# Editing a minibinder against DNA protection during starvation protein 2

The target is bacterial DNA protection during starvation protein 2.

Target sequence: MAGHVNIGIPEKNRKEVCKLLQVILANEYVLYTKTLNFHWNVEDRQFHDFHEFFKDQYEMLFVIVDDVAERIRSLGTKSHGSLTEFAKSTTLKEKAVDGMDGIEMIAQLLKDHETVIHQLREDQDTAMELGDQGTNNFLISLIEKHEKTAWMLRSHLVK

Starting binder sequence: SRKITVEEVEKLYEKYIGFVEGEQREELEEKLEELKANPDLSKVELLLKLQGLRNVPGIEDHPELQEEYEEIRKALRAQ

Computed backbone of the complex, before any changes:
Amino acid sequence: MAGHVNIGIPEKNRKEVCKLLQVILANEYVLYTKTLNFHWNVEDRQFHDFHEFFKDQYEMLFVIVDDVAERIRSLGTKSHGSLTEFAKSTTLKEKAVDGMDGIEMIAQLLKDHETVIHQLREDQDTAMELGDQGTNNFLISLIEKHEKTAWMLRSHLVK
Amino acid sequence: SRKITVEEVEKLYEKYIGFVEGEQREELEEKLEELKANPDLSKVELLLKLQGLRNVPGIEDHPELQEEYEEIRKALRAQ
Repeated sequence: MAGHVNIGIPEKNRKEVCKLLQVILANEYVLYTKTLNFHWNVEDRQFHDFHEFFKDQYEMLFVIVDDVAERIRSLGTKSHGSLTEFAKSTTLKEKAVDGMDGIEMIAQLLKDHETVIHQLREDQDTAMELGDQGTNNFLISLIEKHEKTAWMLRSHLVK
Repeated sequence: SRKITVEEVEKLYEKYIGFVEGEQREELEEKLEELKANPDLSKVELLLKLQGLRNVPGIEDHPELQEEYEEIRKALRAQ
């Protein structure tokens, strides 16, 4: 018998919020994996700068992945935790790195971060409507982190 | 105010499938079959199905479909 969650949000609403969080979790994990891939495989004259920049990003994303999964758990739902589940739920696309330089990698990550920002901006409203102010605030904090990362990525695309 | 049903999201999927090719088309066809199989999807589940259409390749050539997508999304959120 699982422990009863009594936090002032009806079980039906907590389950609906978790449906949003499972997609967010999948996208954060895929973005984390893509950033690792670029960290491992970048070949560029600015190798050191890209290698370290991607490392900073995936370290942040790892923390975000864990925080999202634990929010799902705190709402009383088991989180997804397999690559199969993440691949099925993600709205991000993966691409082979062959022939990709550091700037192309930056451009792909920027697009992905912007996709996640759009998702988070919509989902924080839905969480509020379901009576989950905690998830609303948490998703807003993730928006800020992704927007900061997107700005830093975008700054590499100057002409 | 317009009430959005599972059938209306199905029709939007069918329009998107009409210009999508390859593996992306197969993904959308699978999601369409899920919509057809589940006539009682919740508002959140329908919103998640709409998110699956956001990044479809070629959508930039179909601005009227983008407008329809936004109309359906906004109407669904207002419910």

Nothing here is measured in a lab: the structures are computed, and each outcome is predicted from the modelled interface.

## Mutant 1

Q: Is Q24->E/L48->I/R77->K predicted to make the starting binder stickier to the target?

A: Yes, stickier in the prediction, and this mutant becomes the baseline. On binder helix 4, K77 keeps the arginine's links to target E129 and T126, but trades target E122 for a salt bridge with D125. I48 on helix 3 rests against target K19, L20 and V23, as leucine does, and position 24 on helix 2 still only grazes target K93. Binder R54 also settles against target H118. No single edit can be given the credit.

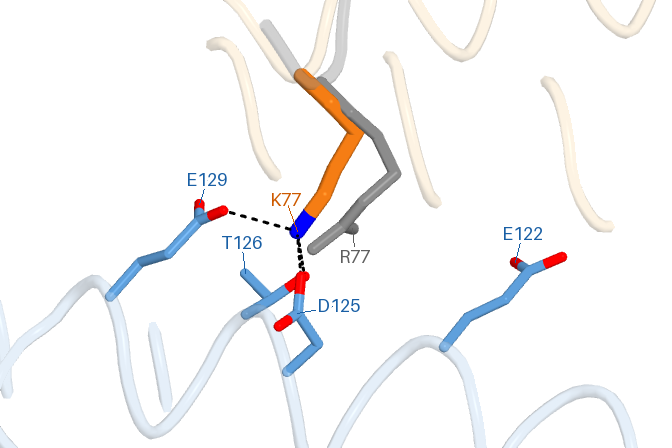
R77->K beside target E122, D125, T126 and E129, with the old side chain gray, the new one orange and target residues blue. Here and below, any dashes link polar atoms that lie close in one sampled model; only those that persist from model to model count as bonds in the text.

## Mutant 2

Q: Is the E24->F/E45->L/G52->A mutant a stronger predicted binder than the baseline?

A: No, it is predicted to be far weaker. It cannot be placed reliably on the target, so its contacts are unknown. In the baseline, E45 on helix 3 lies against target K19 and forms a salt bridge with it, while E24 and G52 only brush the target. Leucine cannot make that bridge, which makes E45->L a plausible suspect.

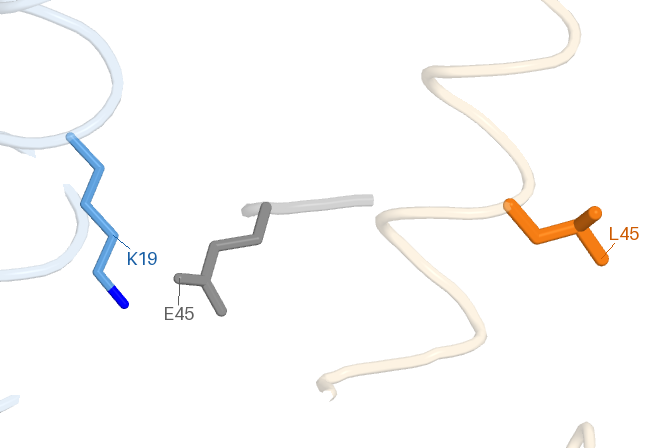
E45->L overlaid on the baseline pose, with target K19.

## Mutant 3

Q: Does S42->K favour or disfavour modelled binding?

A: It strongly disfavours modelled binding, and no dependable bound arrangement emerges. Binder S42, in the loop before helix 3, hydrogen bonds to target E16. Lysine might seem a good partner for a glutamate, but it may be too long for this spot, and it could bring positive charge near target K19.

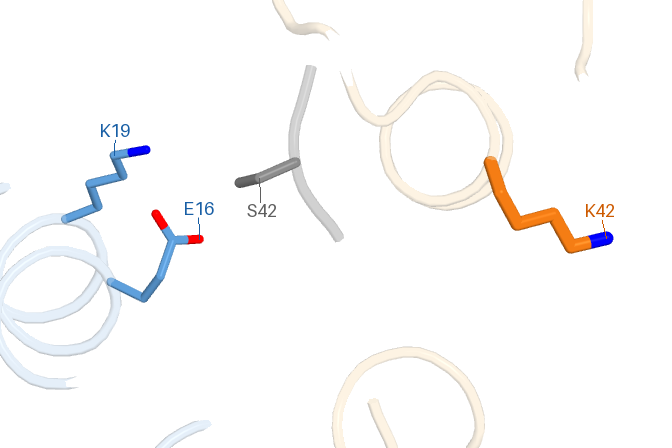
S42->K overlaid on the baseline pose, with target E16 and K19.

## Mutant 4

Q: What does Q51->R do to predicted affinity for the target?

A: It lowers predicted affinity. Q51 on binder helix 3 hydrogen bonds to target E122 and D123. Arginine turns these into salt bridges, but the hydrogen bond from binder N55 to target T115 disappears. The longer side chain may shift its neighbours enough to outweigh the charge pairing.

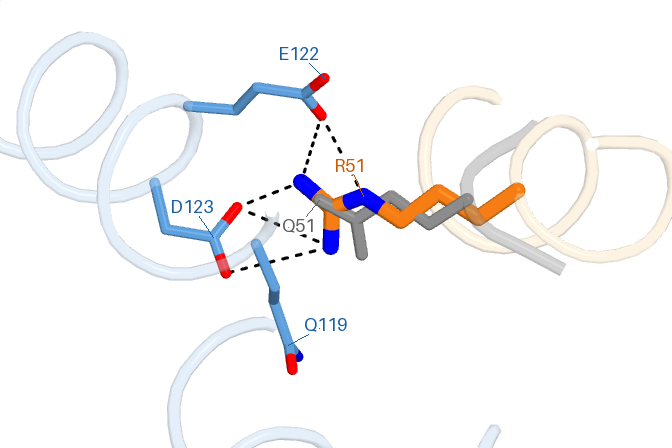
Q51->R with target Q119, E122 and D123.

## Mutant 5

Q: Is E24->K/L41->V/P57->K expected to make the binder stickier?

A: No, it is expected to be far less sticky, with no trustworthy placement on the target. Binder E24 sits near target K93, where a lysine could be repelled. Binder L41 and P57 lie in loops without lasting target contact, so any effect there may come through the binder's own shape. These possibilities cannot be separated.

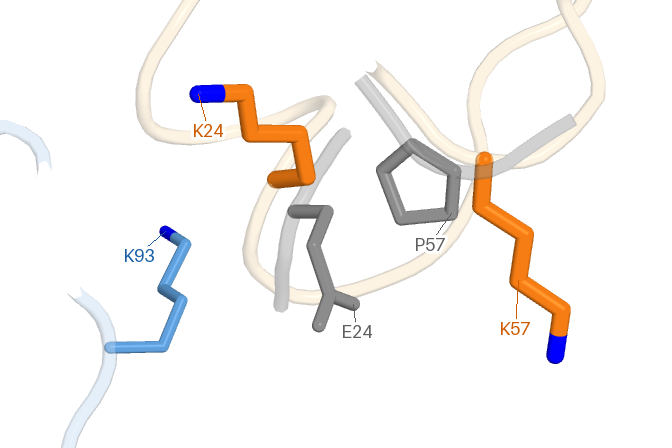
E24->K and P57->K, with target K93.

## Mutant 6

Q: Is the E27->Q/Q51->E/R54->E mutant computed to bind more strongly than the baseline?

A: No, its computed binding is far weaker. Q27 on helix 2 loses the salt bridge to target K93. On helix 3, E51 puts negative charge beside target D123, and E54 gives up the arginine's contacts with target H118 and E122. Binder R73 gains a bridge to target E122, while binder K77 loses its bridge to E129. Facing an acidic patch with more acids probably hurts, though the edits are not isolated.

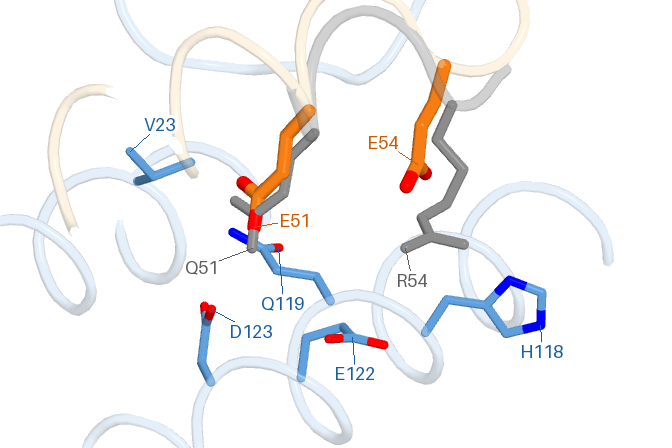
Q51->E and R54->E with target H118, Q119, E122 and D123.

## Mutant 7

Q: Does E45->R favour or disfavour predicted binding?

A: It heavily disfavours predicted binding, leaving the binder's position uncertain. The edit replaces the acidic partner of target K19 with a positive side chain. Attraction presumably turns into repulsion, although losing the salt bridge may be damaging enough by itself.

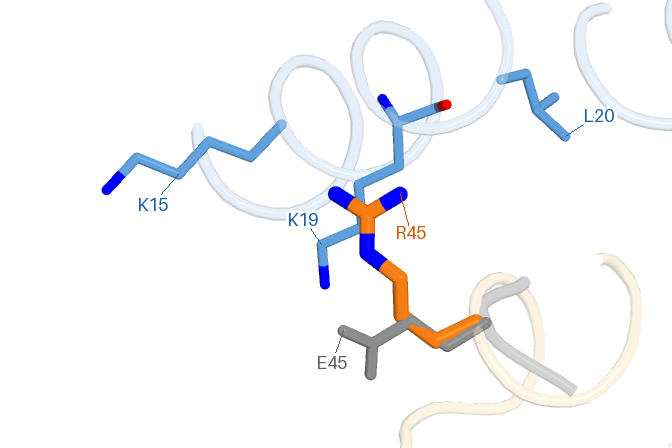
E45->R overlaid on the baseline pose, with target K15, K19 and L20.

## Mutant 8

Q: What does E7->Q do to computed affinity?

A: It leaves computed affinity about unchanged, and the edit is not kept. Position 7 on binder helix 1 makes no sustained contact with the target as either residue, so its charge seems to matter little.

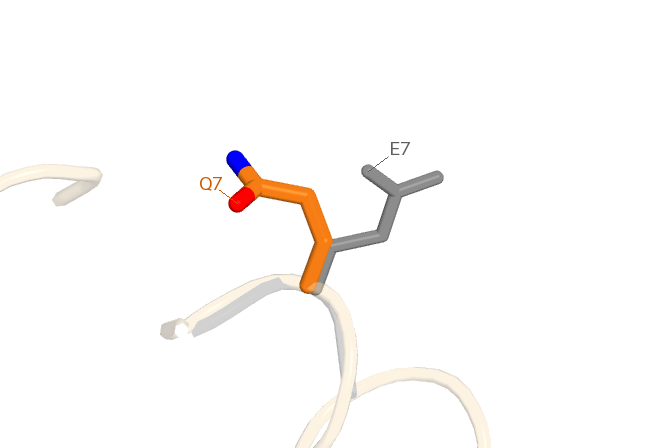
E7->Q, with no target residue near enough to draw.

## Mutant 9

Q: Does G52->A make the binder stickier in the prediction?

A: No, it is predicted to be about equally sticky, so the baseline keeps glycine. Either residue at this helix 3 position only skims target T91. The added methyl group seems tolerated but unproductive, which suggests that the other edits account for the drop in mutant 2.

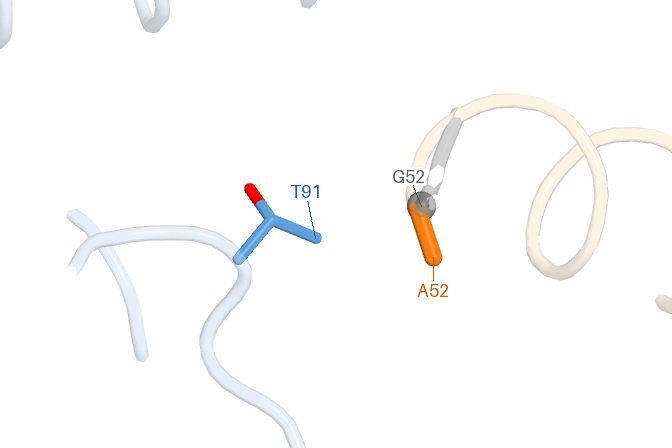
G52->A with target T91.

## Mutant 10

Q: Is the Q51->H mutant a stronger modelled binder than the baseline?

A: No, it is modelled as weaker. Histidine hydrogen bonds to target T91 and leans on T91 and Q119, and binder R73 gains a salt bridge to target E122. However, the glutamine's hydrogen bonds to target E122 and D123 are gone. Together with mutant 4, this suggests that a flexible, neutral amide suits the site.

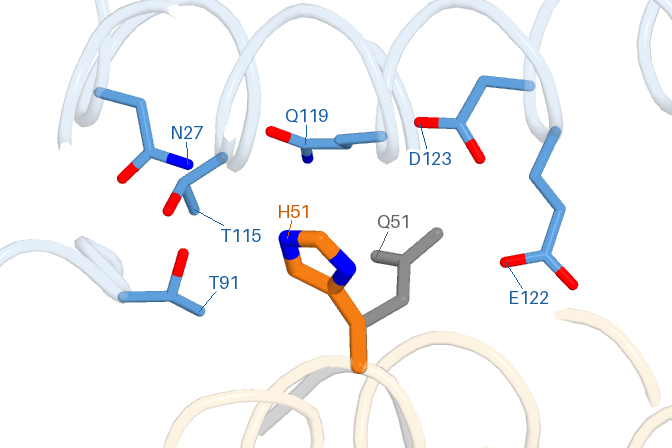
Q51->H with target T91, Q119, E122 and D123.

## Mutant 11

Q: Is E24->Q/E45->K/R54->W expected to favour binding or disfavour it?

A: It is expected to disfavour binding greatly, and no credible complex results. Q24 merely restores the starting residue. K45 reverses the charge facing target K19, and W54 cannot form the arginine's salt bridge with target E122. Mutant 7 suggests that the reversal could suffice, so tryptophan's own effect remains unknown.

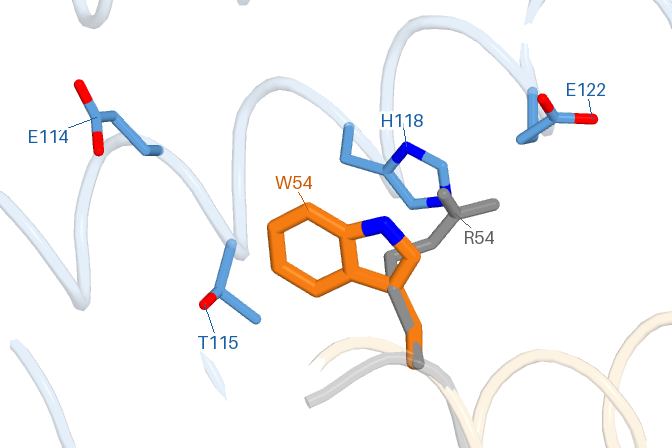
R54->W with target E114, T115, H118 and E122.

## Mutant 12

Q: What does E34->T/G52->T/R54->H do to predicted affinity?

A: It lowers predicted affinity. T34 on binder helix 2 loses the salt bridge with target K88. H54 still rests on target H118 but no longer pairs with E122, and binder N55 loses its hydrogen bond to target T115. T52 hardly reaches target T91. The lost polar links are a likely cause, though their shares are unclear.

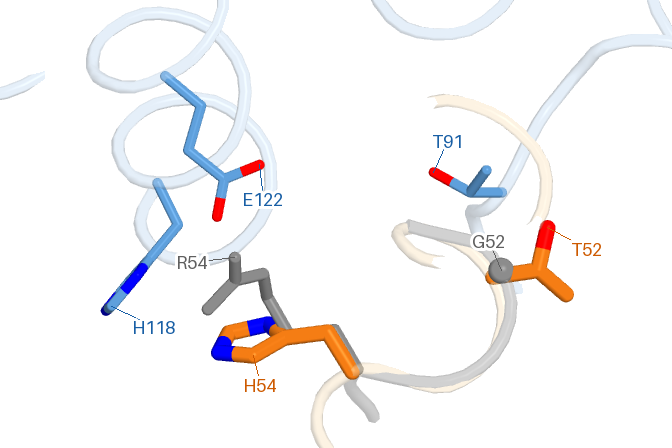
R54->H and G52->T with target T91, H118 and E122.

## Mutant 13

Q: Is G52->Y predicted to make the binder stickier?

A: Yes, it is predicted to be stickier, and this mutant becomes the baseline. Where glycine scarcely meets target T91, tyrosine lies against target S89 and T91 and hydrogen bonds to the S89 backbone. Binder K31 also gains a hydrogen bond to the backbone of target K88. The long ring with its polar tip appears to span a gap that alanine and threonine cannot.

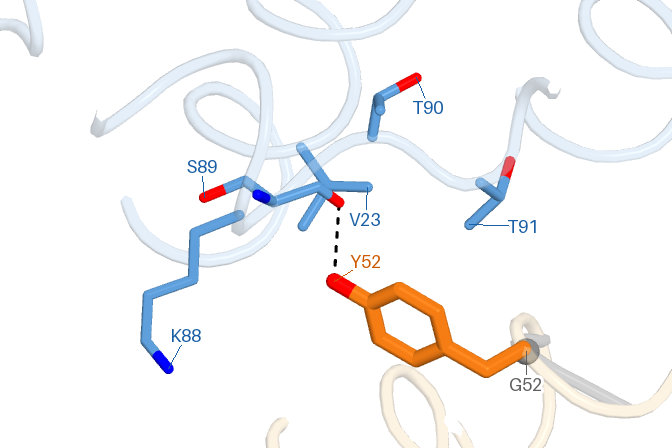
G52->Y with target V23, K88, S89, T90 and T91.

## Mutant 14

Q: Is the K43->H mutant a stronger predicted binder than the baseline?

A: No, it is predicted to be weaker. K43, at the start of binder helix 3, forms a salt bridge with target E129, whereas histidine finds no stable partner. Binder K77 also loses its bridge to E129, and binder E45 comes close to the like charge of target E16. A shorter, mostly neutral side chain probably anchors this end of the helix less well.

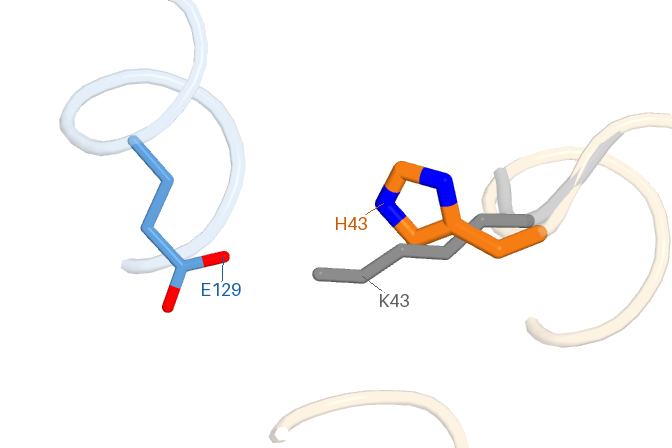
K43->H with target E129.

## Mutant 15

Q: Does E45->L favour or disfavour computed binding?

A: It sharply disfavours computed binding, with no well-defined docking on the target. Leucine could in principle lie along the carbon chain of target K19, but it cannot pair with the charge. This edit, isolated from mutant 2, suggests that losing the glutamate is costly even without a charge reversal.

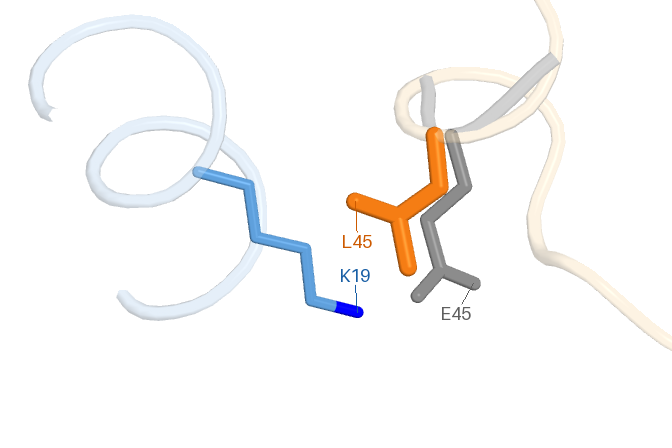
E45->L superimposed on the baseline pose, next to target K19.

## Mutant 16

Q: What does E27->D/V44->H/R54->Y do to modelled affinity?

A: It greatly lowers modelled affinity. D27 keeps the bridge to target K93, and Y54 touches target T115 as well as H118. On helix 3, V44 nestles against target E16 and L20, whereas H44 leaves L20, hydrogen bonds to E16 and E129, and meets T126 and L130. Binder E24, I48 and N55 lose their links to target K93, V23 and T115, respectively. The bulkier, polar H44 may unseat the helix, but it is not tested alone.

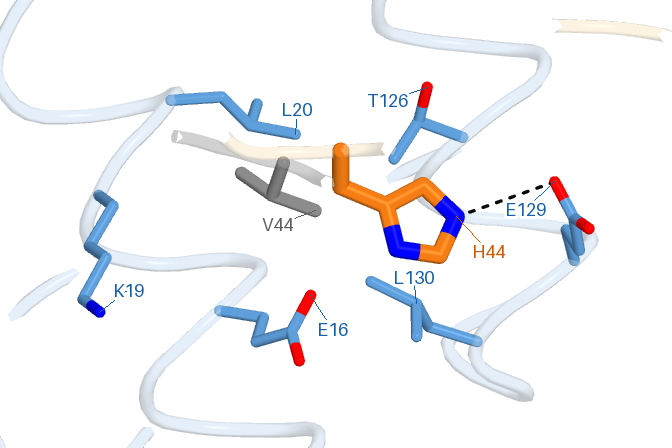
V44->H with target E16, L20, T126, E129 and L130.

## What this target wants

The best design is mutant 13, which carries Q24->E/L48->I/G52->Y/R77->K. It is predicted to bind far better than the start, with a confidently modelled interface.

Final binder sequence: SRKITVEEVEKLYEKYIGFVEGEEREELEEKLEELKANPDLSKVELLIKLQYLRNVPGIEDHPELQEEYEEIRKALKAQ

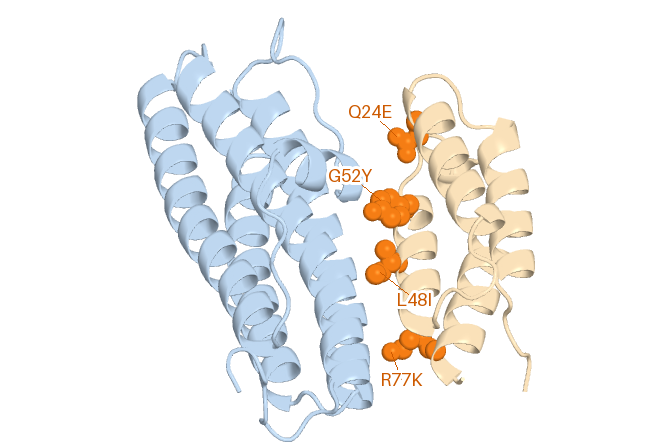
The final complex, with the target pale blue, the binder pale orange and side chains that differ from the start as orange spheres.

Binder helix 3 carries the centre of the interface. The predictions favour glutamate at 45 against target K19, a small hydrogen-bonding serine just before the helix at 42 against target E16, and lysine at 43 against target E129. They also favour neutral glutamine at 51 facing target D123, and tyrosine at 52 reaching target S89 and T91. Nonpolar V44 and I48 cover the patch around target L20 and V23, though neither position is varied alone.

Around this centre, the favoured design matches charges. Binder E24 and E27 pair with target K93, and binder E34 with target K88. On helix 4, R73 pairs with target E122, and K77 with target D125 and E129. Binder R54 rests on target H118, and binder N55 hydrogen bonds to target T115.

The predictions argue against leucine or a positive charge at binder position 45, lysine at 42, histidine at 43, and arginine or histidine at 51. Less certainly, because the evidence comes from combined edits, they also discourage acids at 51 and 54 and a bulky polar residue at 44.